User: The target is a diadenosine tetraphosphate (Ap4A) HIT family hydrolase from Actinomycetes.

Target sequence: MANTSGDDCWFCADDRGADAPPGGWLYEDEHWRAGHAPPQFGPAGLVVLESRRHVLDVSELDPAEAAGYGPVLGRLTGAVKGVTGAPRVYTWASAAHTPHLHVWVLPWTPDQPVGPAFLARTHRYACTAREAEETAAAVRAVLDGGPA

Starting minibinder: SKERVLNILSAVFDSAEDGENYLSFMEALQGTKLYDEFNEAFEEGDVEAVVKVLLEYFEAKGDKRVVELLRRV

All structures and binding effects here are computed, not measured.

Is changing the binder's phenylalanine 13 to leucine, tyrosine 22 to lysine, glutamate 27 to tyrosine and asparagine 39 to glutamine expected to increase affinity?

Advisor: No; a large decrease is expected. No reliable complex emerges. Losing the binder's Tyr22 ring against target Phe41 and His123, or Glu27's hydrogen bond to target His102, may contribute.

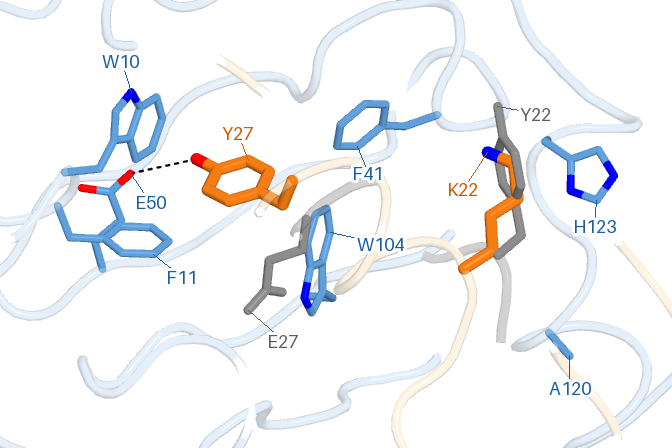
Glutamate 27 to tyrosine and tyrosine 22 to lysine near target Phe41 and His123, with old side chains gray, new ones orange and target residues blue. Only one of the repeated predictions is pictured each time, with dashes for its possible hydrogen bonds; only those that persist from model to model count as bonds in the text.

User: Does changing leucine 23 to glutamine, serine 24 to tyrosine, glutamine 30 to glutamate and phenylalanine 42 to leucine improve complementarity?

Advisor: No, predicted binding worsens sharply, leaving the binder's placement uncertain. Its Leu23 sits against target Phe41 and Trp104, an aromatic patch that may suit polar glutamine poorly, though no replacement is isolated.

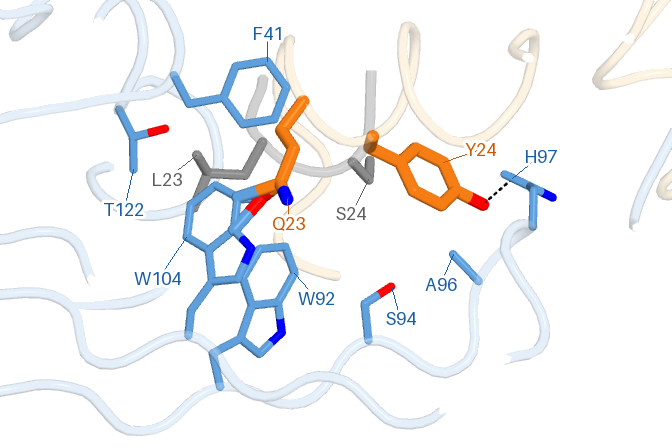
Leucine 23 to glutamine and serine 24 to tyrosine, near target Phe41, Trp92 and Trp104.

User: Would tyrosine 22 to phenylalanine leave binding unaffected?

Advisor: Yes, essentially unaffected in the prediction. The hydrogen bond to the target's Gln40 backbone disappears, but the ring still meets target Phe41 and His123. Binder Tyr35 and Asn39 gain hydrogen bonds to that glutamine, perhaps compensating.

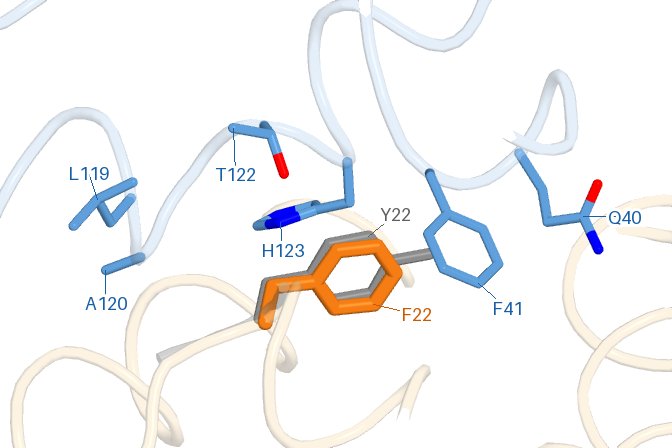
Tyrosine 22 to phenylalanine, beside target Gln40, Phe41 and His123.

User: Is serine 10 to aspartate expected to increase affinity?

Advisor: Yes, an increase is expected, and this candidate becomes the current lead. In the binder's first helix, serine hydrogen-bonds to target His123 and Arg124. Aspartate keeps a bond to that histidine and forms salt bridges with target Arg121 and Arg124, so matching their positive charge probably explains the gain.

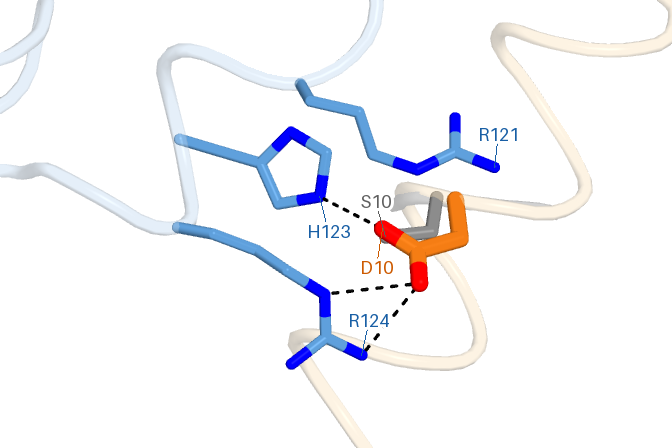
Serine 10 to aspartate, beside target Arg121, His123 and Arg124.

User: Does changing aspartate 10 to lysine, tyrosine 22 to arginine, serine 24 to arginine and tyrosine 35 to phenylalanine improve the fit?

Advisor: No, modelled binding is far worse, with no dependable arrangement. Lysine puts positive charge where the binder's Asp10 pairs with two target arginines, making repulsion one plausible cause.

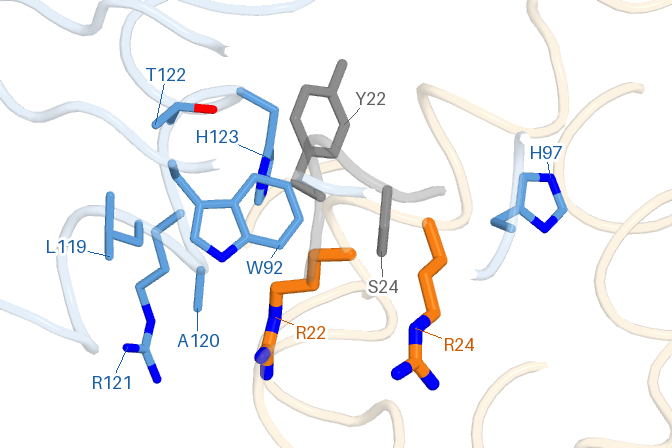
Tyrosine 22 to arginine and serine 24 to arginine, near target Trp92, His97 and His123.

User: Would changing asparagine 21 to threonine, methionine 26 to lysine, glutamate 27 to threonine and asparagine 39 to serine leave binding unaffected?

Advisor: No, predicted binding rises, and all four enter the current lead. Binder Lys26 and Ser39 add hydrogen bonds to target Gln40. Binder Thr27 trades hydrogen bonds to target Thr98, His102 and Trp104 for packing against target Phe11 and Thr98, while binder position 21 loses most of its contact. The credit cannot be divided.

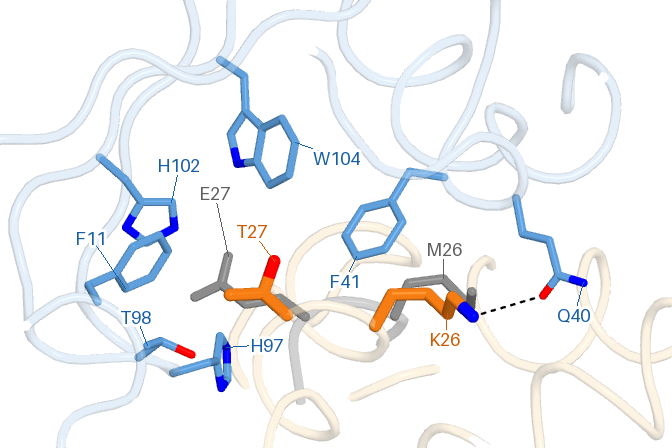
Glutamate 27 to threonine and methionine 26 to lysine, near target Phe11, Gln40 and Thr98.

User: Should tyrosine 22 to proline increase affinity?

Advisor: No; a decrease is expected. At the start of the binder's second helix, proline touches target Ala120 and His123 but gives up tyrosine's contacts with target Phe41 and the Gln40 backbone. Its small ring may leave that space underfilled.

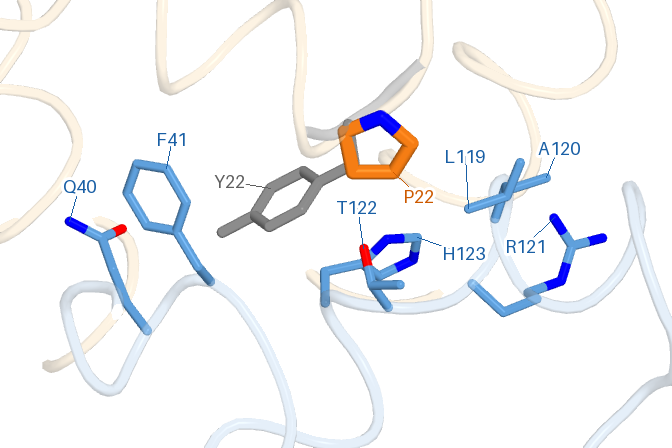
Tyrosine 22 to proline, near target Phe41, Ala120 and His123.

User: Does changing glutamate 3 to serine, aspartate 10 to glycine, glycine 31 to alanine and glutamate 43 to isoleucine improve complementarity?

Advisor: No, computed binding worsens greatly, and no trustworthy structure results. Removing binder Glu3 and Asp10 eliminates their salt bridges to the target's arginines, a likely contributor. Glycine may also loosen the first helix.

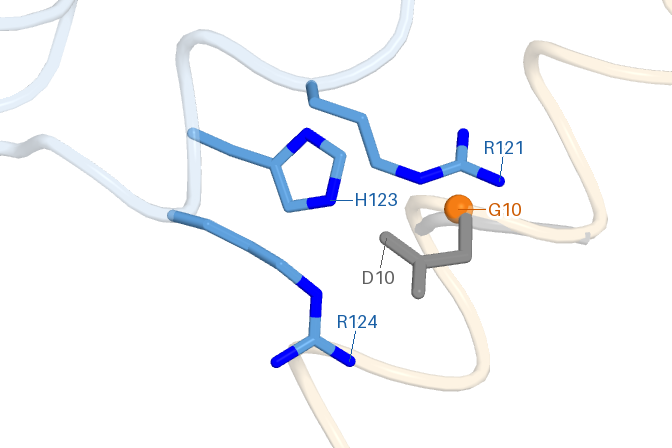
Aspartate 10 to glycine, overlaid on the earlier design's pose beside target Arg121 and Arg124.

User: Would binding be unaffected by leucine 6 to glutamine, leucine 9 to histidine, phenylalanine 13 to methionine and tyrosine 35 to asparagine?

Advisor: No, predicted binding drops steeply, without a convincing complex. In the current lead, Leu6 and Leu9 rest against target His123, and Tyr35 against target Phe41. More polar side chains may undermine that packing.

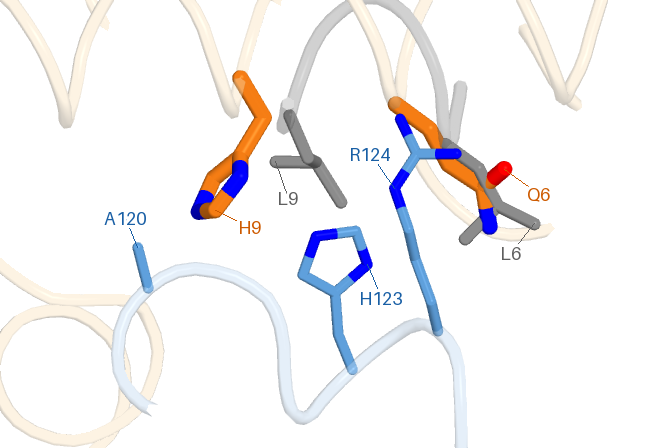
Leucine 6 to glutamine and leucine 9 to histidine, near target His123 and Arg124.

User: Is higher affinity expected from leucine 6 to glutamate, aspartate 10 to tyrosine, glutamate 20 to leucine and phenylalanine 42 to histidine?

Advisor: No; much lower affinity is expected. The new contacts are uncertain, but tyrosine cannot reproduce the binder's Asp10 salt bridges, and glutamate may substitute poorly for its Leu6 packing.

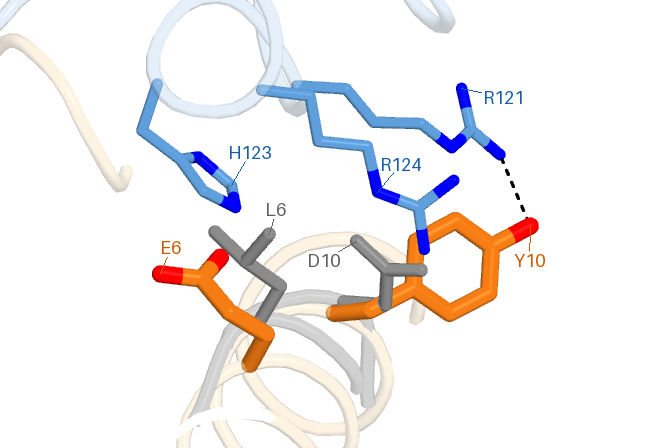
Aspartate 10 to tyrosine and leucine 6 to glutamate, near target Arg121, His123 and Arg124.

User: Does glutamate 20 to isoleucine improve the fit?

Advisor: No, predicted binding is about unchanged. This binder loop position loses its hydrogen bond to target His97 but still lies against it, suggesting the bond is dispensable. The current lead keeps glutamate.

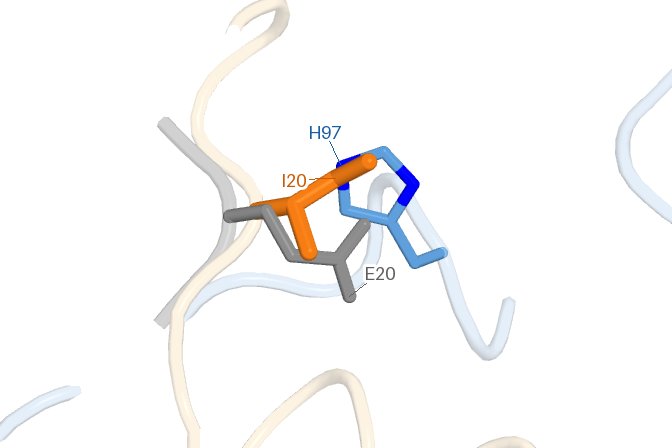
Glutamate 20 to isoleucine, beside target His97.

User: Is it true that phenylalanine 42 to alanine would leave binding unaffected?

Advisor: No, modelled binding drops. From the binder's third helix, the ring reaches target Gln40 and Ala126. Alanine only grazes that glutamine, so lost packing probably matters.

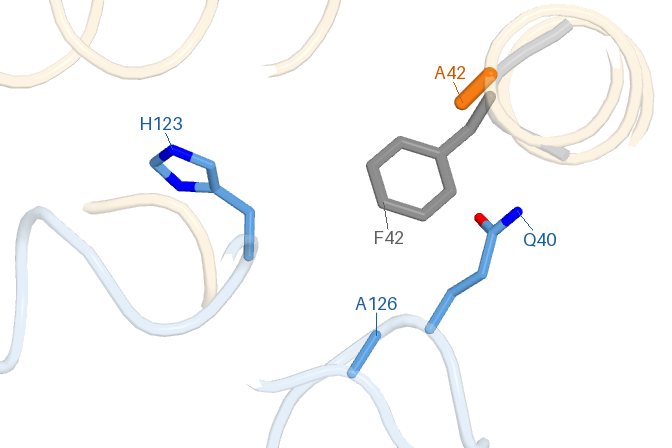
Phenylalanine 42 to alanine, near target Gln40 and Ala126.

User: Should changing asparagine 7 to glutamine, glutamate 20 to aspartate, leucine 23 to methionine and glutamate 43 to arginine increase affinity?

Advisor: No; a decrease is expected. Binder positions 7 and 43 lose hydrogen bonds to target Arg124 and Gln40, respectively. Binder Met23 leaves target Phe41 for Leu46 and Thr122. Any of these could contribute.

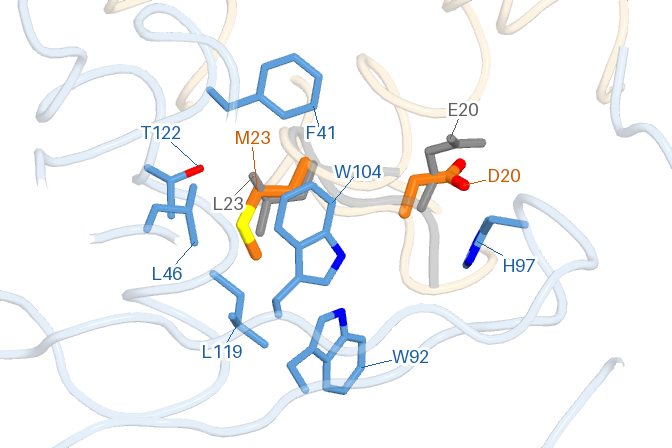
Leucine 23 to methionine and glutamate 20 to aspartate, near target Phe41, His97 and Trp104.

User: Does changing glutamate 20 to isoleucine, tyrosine 22 to proline, serine 24 to glutamate and lysine 26 to methionine improve complementarity?

Advisor: Yes, predicted binding improves, making this candidate the current lead. Binder Glu24 keeps serine's contact with target His97, adds packing against target Trp92 and hydrogen-bonds to target Ser94. Binder Met26 loses lysine's hydrogen bond but touches target Gln40, Phe41 and His123, possibly filling space that tyrosine vacates. Alone, the binder's Ile20 is neutral and Pro22 harmful, so the gain presumably depends on the other replacements or on the combination.

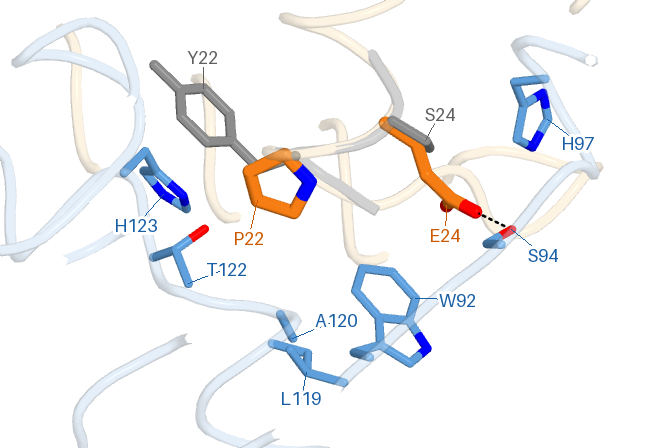
Tyrosine 22 to proline and serine 24 to glutamate, near target Trp92, Ser94 and His123.

User: Would changing aspartate 10 to tyrosine, alanine 28 to glutamine, glycine 31 to phenylalanine and phenylalanine 42 to tyrosine leave binding unaffected?

Advisor: No, computed binding falls sharply, and the binder cannot be placed reliably. Its Asp10 salt bridges are again removed, though added bulk elsewhere could also hurt.

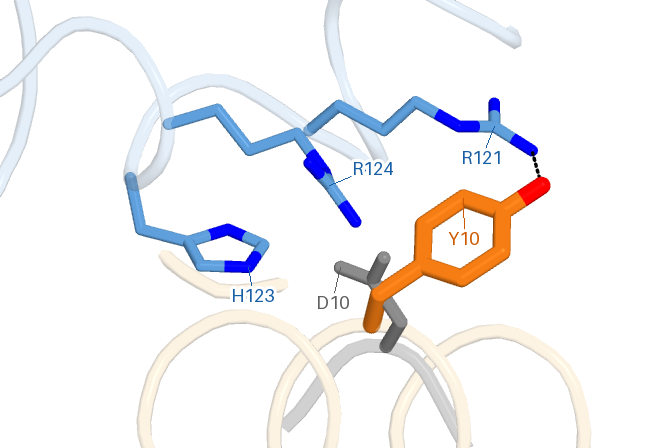
Aspartate 10 to tyrosine, beside target Arg121 and Arg124.

User: Is phenylalanine 13 to asparagine expected to increase affinity?

Advisor: No; a decrease is expected. The binder's ring leans on target His123, whereas the smaller, polar asparagine only brushes target Ala120 and Arg121. Binder positions 21 to 23 also lose contacts, suggesting the ring helps seat them.

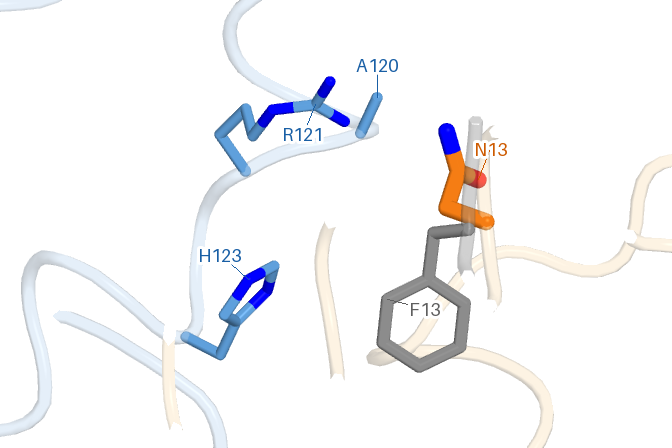
Phenylalanine 13 to asparagine, near target Ala120, Arg121 and His123.

User: Does changing asparagine 7 to aspartate, tyrosine 35 to phenylalanine, aspartate 36 to serine and valine 50 to isoleucine improve the fit?

Advisor: No, predicted binding is essentially unchanged, so the current lead stays. Binder Asp7 turns a hydrogen bond with target Arg124 into a salt bridge, and binder Ser36 removes a like charge near target Asp19. Binder Phe35 trades a hydrogen bond to target Gln40 for contact with target Pro38, while position 50 stays off the interface. These contacts do not explain the absence of a gain.

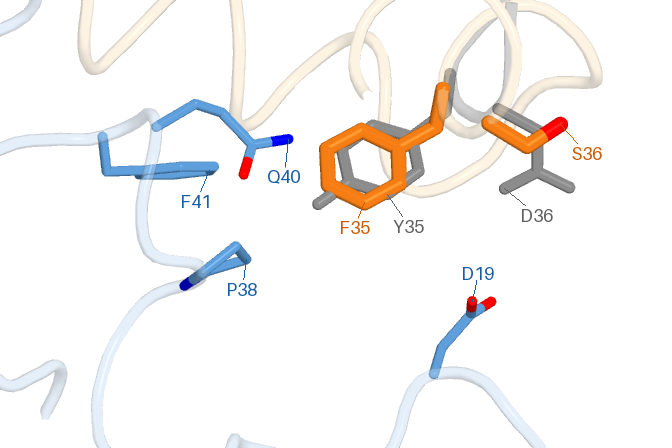
Tyrosine 35 to phenylalanine and aspartate 36 to serine, near target Asp19, Pro38 and Phe41.

User: Which design is best overall, and what does this target want?

Advisor: The current lead, predicted to bind far better than the start, is: SKERVLNILDAVFDSAEDGITPLEFMTALQGTKLYDEFSEAFEEGDVEAVVKVLLEYFEAKGDKRVVELLRRV

It carries Asp10, Ile20, Thr21, Pro22, Glu24, Thr27 and Ser39, with Met26 restored.

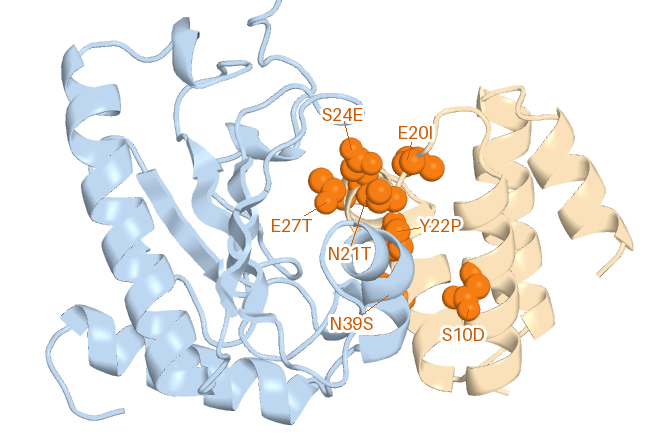
The final complex, with the target pale blue, the binder pale orange and side chains differing from the start as orange spheres.

The predictions most clearly favor aspartate at binder position 10, facing target Arg121 and Arg124. They also favor bulky nonpolar side chains at binder positions 13 and 42, where phenylalanines cover target His123, Gln40 and Ala126.

Grouped replacements give more tentative support to binder Leu6 and Leu9 against target His123, binder Leu23 and Met26 against target Phe41, and binder Glu24 reaching target Ser94. Binder position 20 accepts glutamate or isoleucine.

On the binder, the predictions argue against removing the charge at 10, shrinking 13 or 42, and making the interface leucines polar. Position 22 accepts tyrosine or phenylalanine, while proline there fares well only alongside neighboring replacements.